Engineer: The target is a BrnT family toxin from Candidatus Blackburnbacteria, and the binder is a nanobody, numbered sequentially.

Target: MPKPVDLSTIEGFDWDEANTIHIAKHNVDPKEAEEVFFDPRYKTIDDPKHSKTEERFVVYGKTGTERLLTVVFTVRSRKFRVVSARDMNREERRLYGKET

Starting design: QVQLVESGGGLVQAGGSLRLSCAASGRTDSILYTGWFRQAPGKERDIVAAIIGPGRYTYYADSVKGRFTISRDNAKNTVYLQMNSLKPEDTAVYYCNAAKMPLSSLENEHSWGQGTQVTVSS

In silico complex, binder last:
């Protein structure tokens, strides 16, 4: 039985050259991606099904400079690993703006 | 459920300091971050500062950087906001917030305290 994820023990973010360069293609630096997780209005959804790979999650959120990002991440060894980060498209901005 | 109890608000002169405390209890196992928000009359509730997990990562709104410090005592499950060099525009009700990230839901969940008034006189 897999252990439930205990978010109270998350220690931070898992950055290396690979994911840092990947998000830089969208003019996103690691700090901007991290700020999305502090947006009190962030929204999460499951990524489309991962029948054979690690689970992925999507967060929609706003940075400290008001930039609206879509961030795809996994959880590894008590850290968030950002897989992708880019500006929201129109539909994502609409979903982010919906009342909760 | 997570219960949050704030303390430390009050009246202070411009340039003064206050320290807010937020003690969390209950089911804390899925909390992503704990933070402080503030709401002035007629305004929306805005983020002030936040701390993720055991205290490794912090966030500050631009308006408070260099003046406010958020910290966490993990043994007490308590988050603090040290507010220095206070200005009249910092006057607001300050709310403690615990944010969850439900990994299987479209929306996060927040627990909020009842708020503590901070008033900065000029």
């Amino acid at each position: 039985m897999p252990k439930p994820v205990d978010l109270s023990t998350i220690e931070g973010f898992d950055w290396d050259e690979a994911n840092t360069i990947h998000i830089a293609k969208h003019n996103v630096d690691p700090k901007e991606a991290e700020e999305v997780f502090f947006d009190p209005r962030y929204k999460t959804i499951d990524d489309p099904k991962h029948s054979k790979t690690e689970e992925r999650f999507v967060v929609y959120g706003k940075t400290g400079t008001e930039r609206l990002l879509t961030v795809v991440f996994t959880v590894r060894s008590r850290k968030f690993r950002v897989v992708s980060a880019r500006d929201m498209n129109r539909e994502e901005r609409r979903l982010y703006g919906k009342e909760t | 459920q997570v219960q949050l109890v704030e303390s430390g608000g009050g009246l202070v002169q411009a340039g003064g300091s206050l320290r807010l405390s937020c003690a969390a209890s209950g089911r804390t196992d899925s909390i992503l971050y704990t933070g402080w928000f503030r709401q002035a009359p007629g305004k929306e509730r805005d983020i002030v500062a936040a701390i993720i997990g055991p205290g490794r990562y912090t966030y500050y709104a631009d308006s408070v950087k260099g003046r406010f410090t958020i910290s966490r005592d993990n043994a007490k499950n308590t988050v603090y906001l040290q507010m220095n060099s206070l200005k009249p525009e910092d006057t607001a009700v300050y709310y403690c917030n615990a944010a969850k990230m439900p990994l299987s839901s479209l929306e996060n969940e927040h627990s909020w305290g009842q708020g503590t008034q901070v008033t900065v006189s000029s």

How does it sit?

Analyst: Binder Y33, A50, I52, Y57 and Y59, from CDR1 and CDR2, gather around target F38. CDR3 hydrogen-bonds along target P40, Y42 and T44, while its M101 and L103 meet hydrophobic side chains. All structures and binding effects here come from computation, not measurement.

Engineer: What does Y57F do in CDR2?

Analyst: The modelled interface is about as good as before. Without its hydroxyl, the ring still lies against target G12, F13 and F38, and adds E34. The starting design remains the baseline.

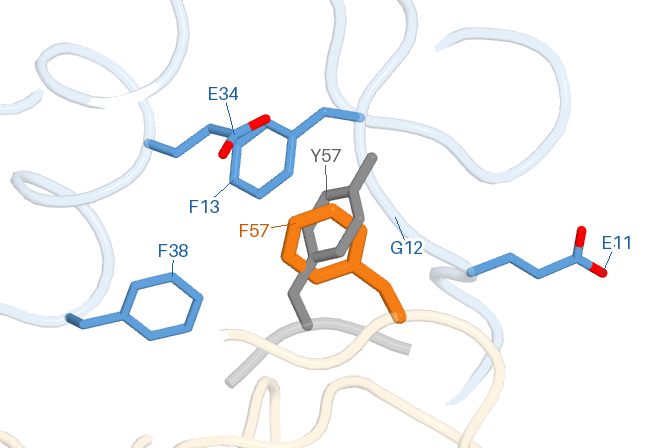
Y57F near target G12, F13, E34 and F38, with the old side chain gray, the new one orange and target residues blue. Throughout, dashed lines are the polar contacts of just the one model drawn; a bond that most other predictions lack is treated as absent in the text.

Engineer: And R56H with Y59W, both in CDR2?

Analyst: This mutant underperforms in silico and has no reliable placement. Binder R56 had no steady contact, whereas Y59 rested against target E35, F38 and G64. Tryptophan may be too bulky there, but neither change is isolated.

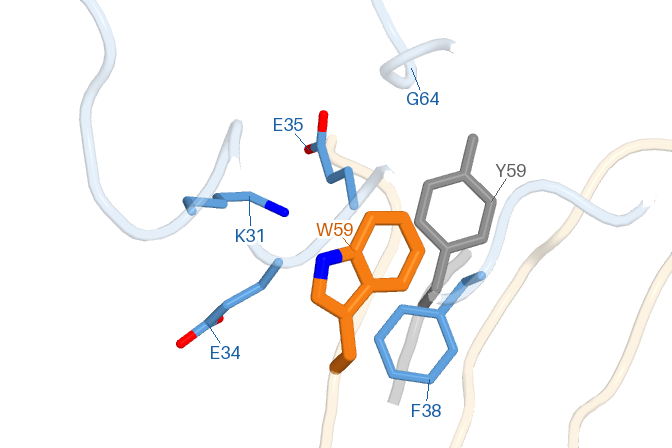
Y59W beside target E35, F38 and G64.

Engineer: How about I31E in CDR1, with G53D and Y57F?

Analyst: Affinity is expected to fall sharply, and the pose becomes uncertain. Y57F was tolerated alone, so suspicion falls on the new carboxylates, which may be poorly solvated where binder I31 and G53 grazed target S8 and I10.

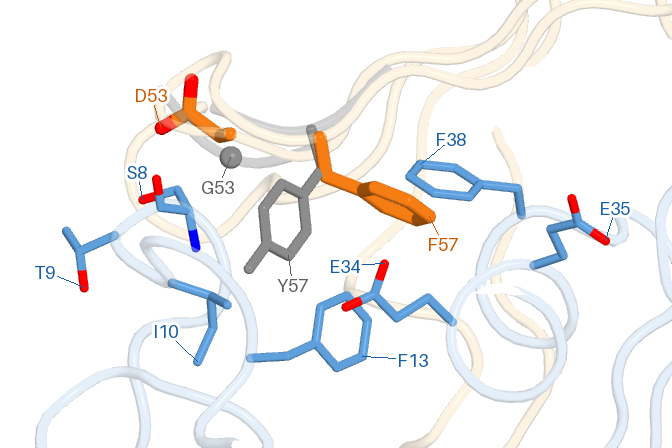
Y57F and G53D overlaid on the earlier pose, near target S8, I10 and F38.

Engineer: What about S30G in CDR1 and I52F in CDR2?

Analyst: The modelled interaction gets stronger, making this the baseline. Binder I52 reached only target F38; F52 also covers I10, G12, F13 and F80. G30 merely brushes target S8, so the ring filling a hydrophobic patch is the likelier cause, though the changes come together.

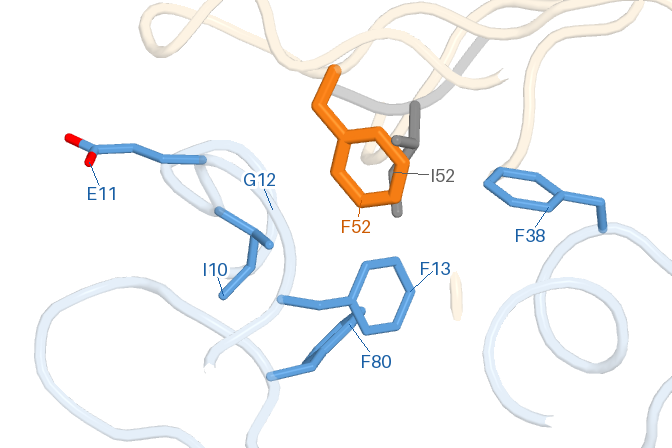
I52F among target I10, G12, F13, F38 and F80.

Engineer: What happens with Y33L in CDR1?

Analyst: It is expected to reduce affinity. In the baseline, binder Y33 leans on target F38 and hydrogen-bonds to the backbone of target F37. Leucine keeps the nonpolar contact but has no hydroxyl for that bond, which probably explains the loss.

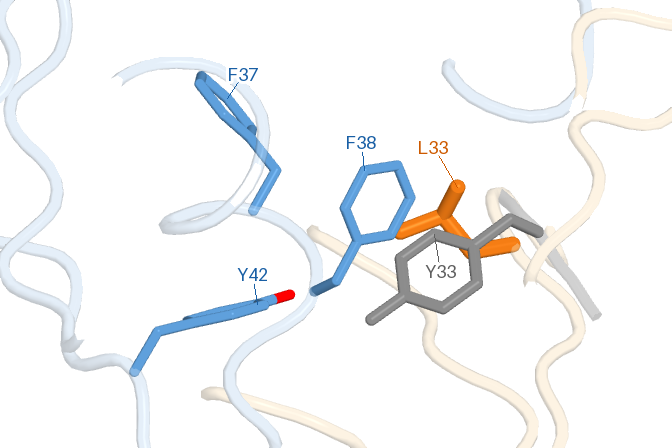
Y33L beside target F37, F38 and Y42.

Engineer: And F52Y, with S105G and L106Q in CDR3?

Analyst: The modelled interface deteriorates badly. Binder Y52 keeps target I10 and F38 but loses G12, F13 and F80, perhaps because its hydroxyl suits that patch poorly. G105 also gives up serine's hydrogen bonds with target T44, although Q106 gains one there. The blame cannot be apportioned.

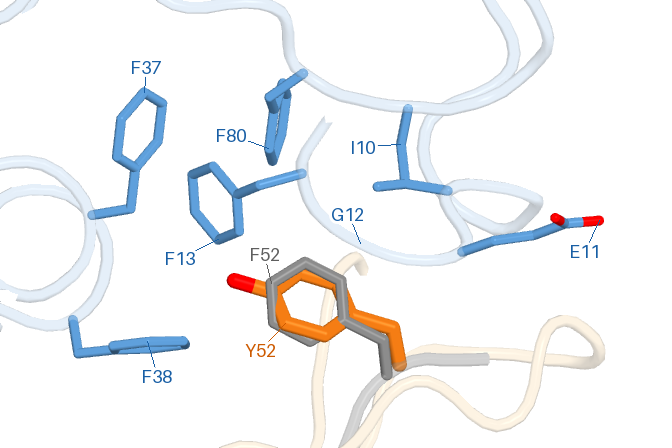
F52Y among target I10, F13, F38 and F80.

Engineer: What comes of I31L, L32G and Y57P?

Analyst: The mutant underperforms heavily in silico, with no dependable pose. Binder I31 hardly made contact, but glycine removes the L32 side chain from target L7, I10 and F80. Proline removes the Y57 ring from target G12 and F13, along with the baseline's hydrogen bond to E34. Either loss could matter.

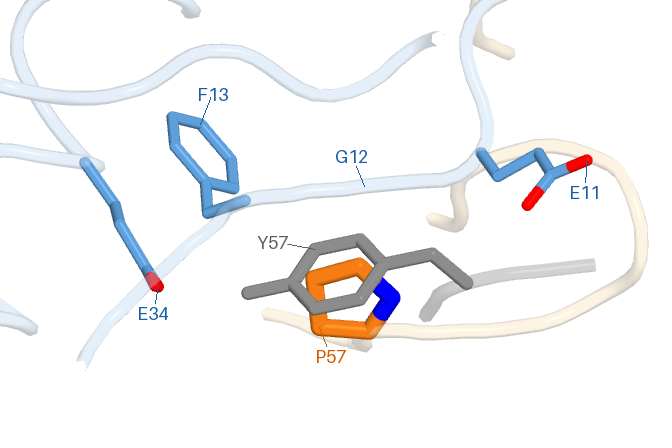
Y57P near target E11, G12, F13 and E34.

Engineer: How does A50Y fare in CDR2?

Analyst: The modelled interaction gets weaker. Tyrosine meets only target F38, as alanine did, and a backbone bond between binder S105 and target T44 disappears. Possibly the space fits only a small residue.

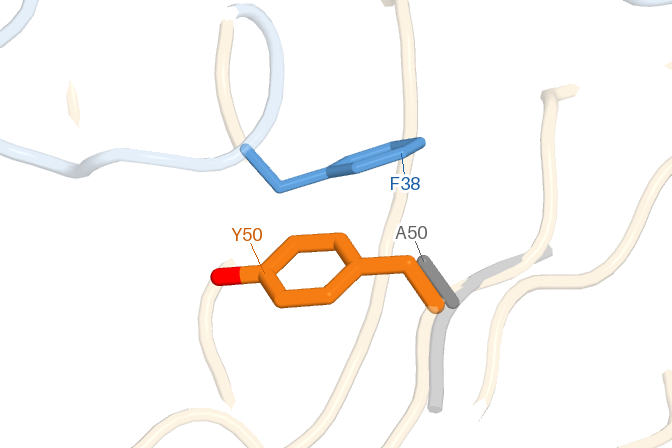
A50Y beside target F38.

Engineer: And S105Q alone?

Analyst: Expected affinity is essentially unchanged, and the baseline stays. Glutamine only skims target T44 and I45, losing serine's hydrogen bonds with T44, so those bonds appear dispensable.

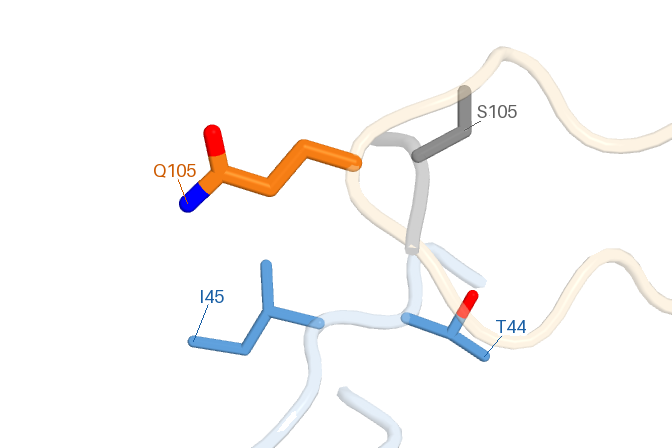
S105Q near target T44 and I45.

Engineer: What about G30L with Y59R?

Analyst: Together they underperform in silico. Binder Y59 lay against target K31, E35 and F38, hydrogen-bonding to E35. Arginine keeps F38, bonds to the K31 backbone and forms salt bridges with E34 and E35, while L30 grazes target L7. However, binder L32 loses target L7, and binder E44 loses its salt bridge with target K62. New charge pairs need not bring a net gain.

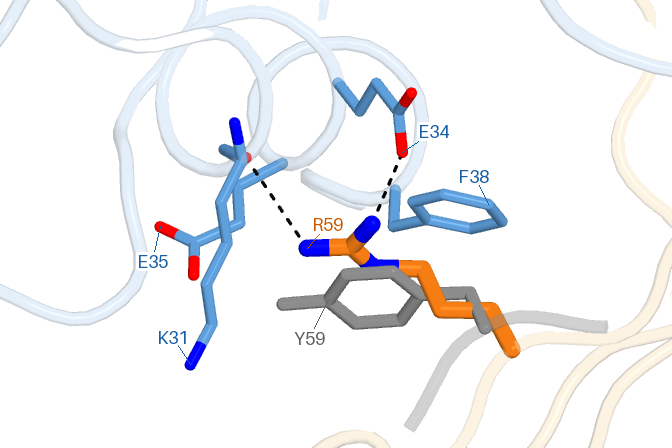
Y59R among target K31, E34, E35 and F38.

Engineer: And G30K with Y33D?

Analyst: A large drop in affinity is expected, and the placement is unreliable. Binder position 30 was peripheral, but aspartate replaces the Y33 ring with a short, charged group beside hydrophobic target F38. That plausibly costs both packing and the backbone bond, though lysine may contribute.

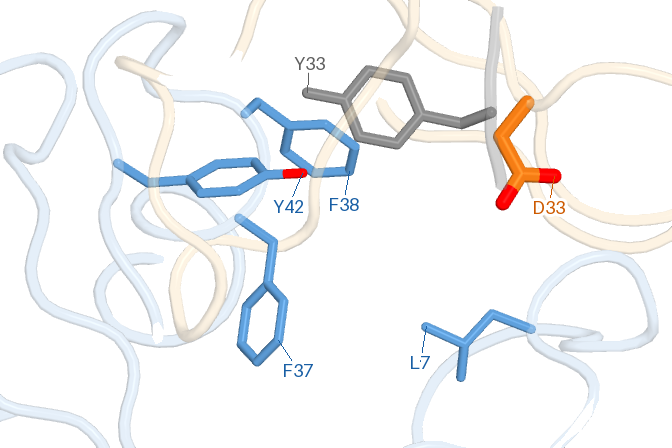
Y33D overlaid on the earlier pose, near target F37, F38 and Y42.

Engineer: What if Y33L is paired with G53F?

Analyst: The modelled interface deteriorates severely, leaving no trustworthy pose. Y33L alone was less damaging, which implicates G53F. Glycine sat just off target S8 and I10, where a ring may not fit.

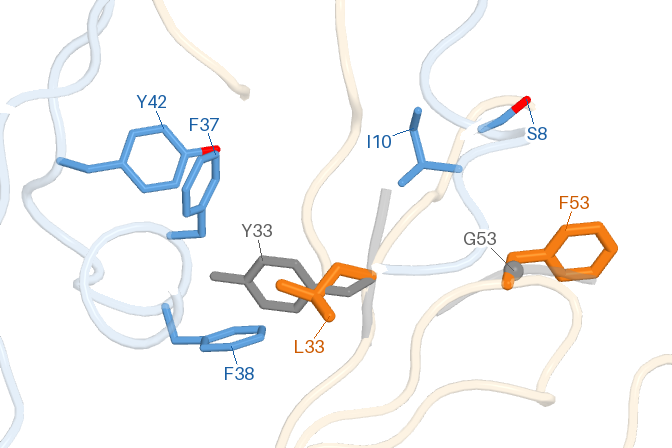
Y33L and G53F overlaid on the earlier pose, near target S8, I10, F37 and F38.

Engineer: What does G55A do in CDR2?

Analyst: It performs on a par with the baseline in silico and is not kept. Neither glycine nor alanine touches the target steadily.

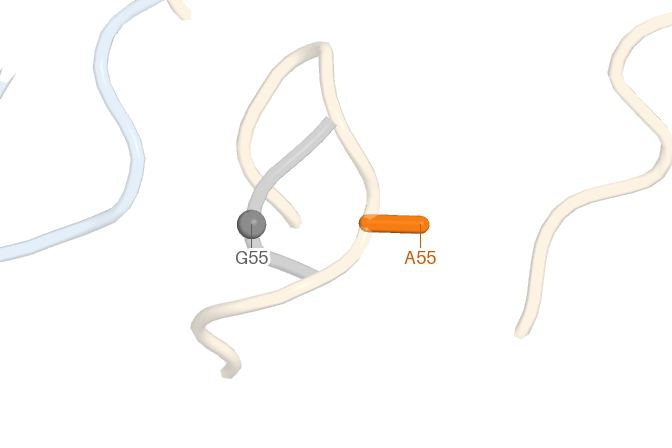
G55A with the old binder overlaid on the new pose and no target residue close enough to draw.

Engineer: How about Y57H and Y59V, with P102N in CDR3?

Analyst: The modelled interaction holds roughly steady, so the baseline stands. Binder H57 meets target E11 and G12, V59 retains only F38, and the tyrosines' hydrogen bonds to E34 and E35 vanish. N102 loses proline's backbone bond to target T44. The contacts don't explain this tolerance.

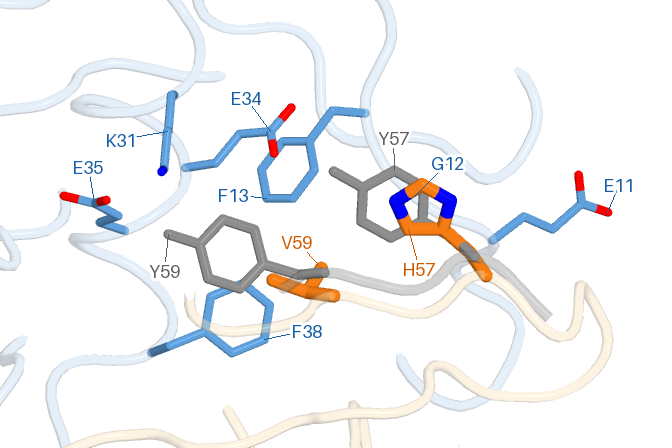
Y57H and Y59V near target E11, G12, E34, E35 and F38.

Engineer: And P54S in CDR2?

Analyst: It is expected to enhance affinity and becomes the baseline. Proline simply rested on target T9. Serine makes a backbone-to-backbone bond with target S8, hydrogen-bonds to the I10 backbone and contacts E11. Unlike proline, it offers a backbone NH and a hydroxyl, which likely suit this exposed stretch of main chain.

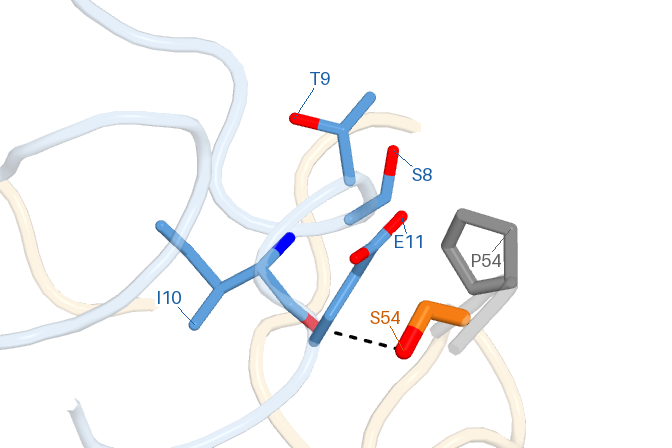
P54S beside target S8, T9, I10 and E11.

Engineer: What about F52I and G53S, with H110T in CDR3?

Analyst: This mutant underperforms in silico. Binder I52 keeps target I10 and F38 but releases E11, G12 and F13. T110 loses histidine's hydrogen bond to the target P40 backbone, and S53, like glycine, just brushes target S8. Binder S54 also loses its backbone bond with S8. Any of these losses could contribute.

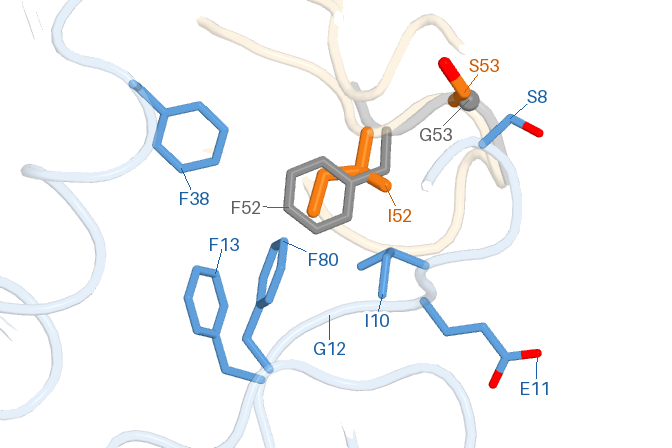
F52I and G53S near target S8, I10, F13 and F38.

Engineer: And G53S, with S104G and L106G in CDR3?

Analyst: The modelled interface improves, and this becomes the baseline. Binder S53 now settles against target S8. G104 grazes target D46 and F57, where serine had no steady contact, while G106 gives up leucine's backbone bond with T44 and its contact with I45. The glycines may let CDR3 relax, but no change can be credited individually.

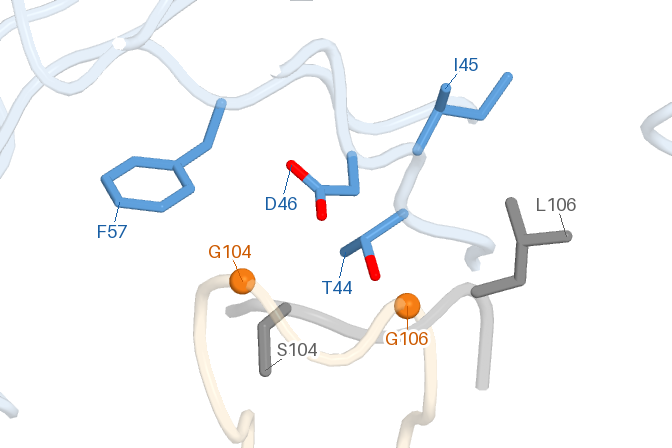
L106G and S104G near target T44, I45, D46 and F57.

Engineer: Which design is best overall?

Analyst: That latest mutant, carrying S30G, I52F, G53S, P54S, S104G and L106G. It far outperforms the start in silico, with a confidently predicted interface.

Final design: QVQLVESGGGLVQAGGSLRLSCAASGRTDGILYTGWFRQAPGKERDIVAAIFSSGRYTYYADSVKGRFTISRDNAKNTVYLQMNSLKPEDTAVYYCNAAKMPLGSGENEHSWGQGTQVTVSS

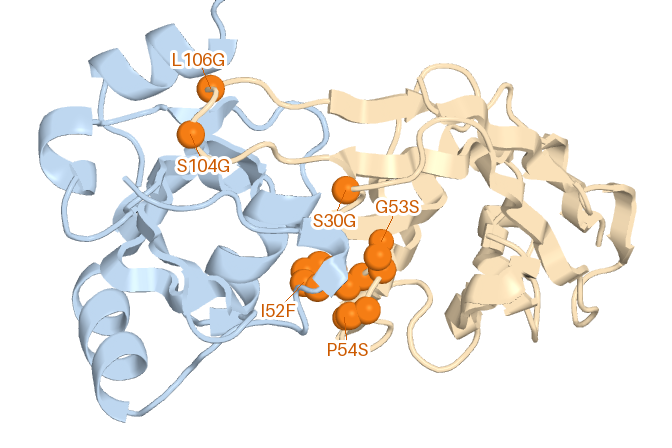
The final complex, with the target pale blue, the binder pale orange and side chains that differ from the start as orange spheres.

Engineer: So what does this target want?

Analyst: The predictions favor hydrophobic coverage of target F38 and the neighboring I10, F13 and F80, edged with hydrogen bonds to target backbone. On the binder, that means phenylalanine at 52, tyrosine at 33, small residues at 50 and 53, and serine at 54. Binder L32, M101 and L103 supply nonpolar contacts around target L7, while N108 and H110 bond to the backbone of target Y42 and P40, though none is tested alone.

Binder positions 55, 57, 59, 102 and 105 accept some substitutions, and the CDR3 hydrogen bonds to target T44 look expendable. The predictions argue against bulk at 50 or 53 and against losing the tyrosine at 33. More tentatively, they disfavor acidic residues at 31, 33 or 53, tyrosine at 52, proline at 57, and tryptophan or arginine at 59.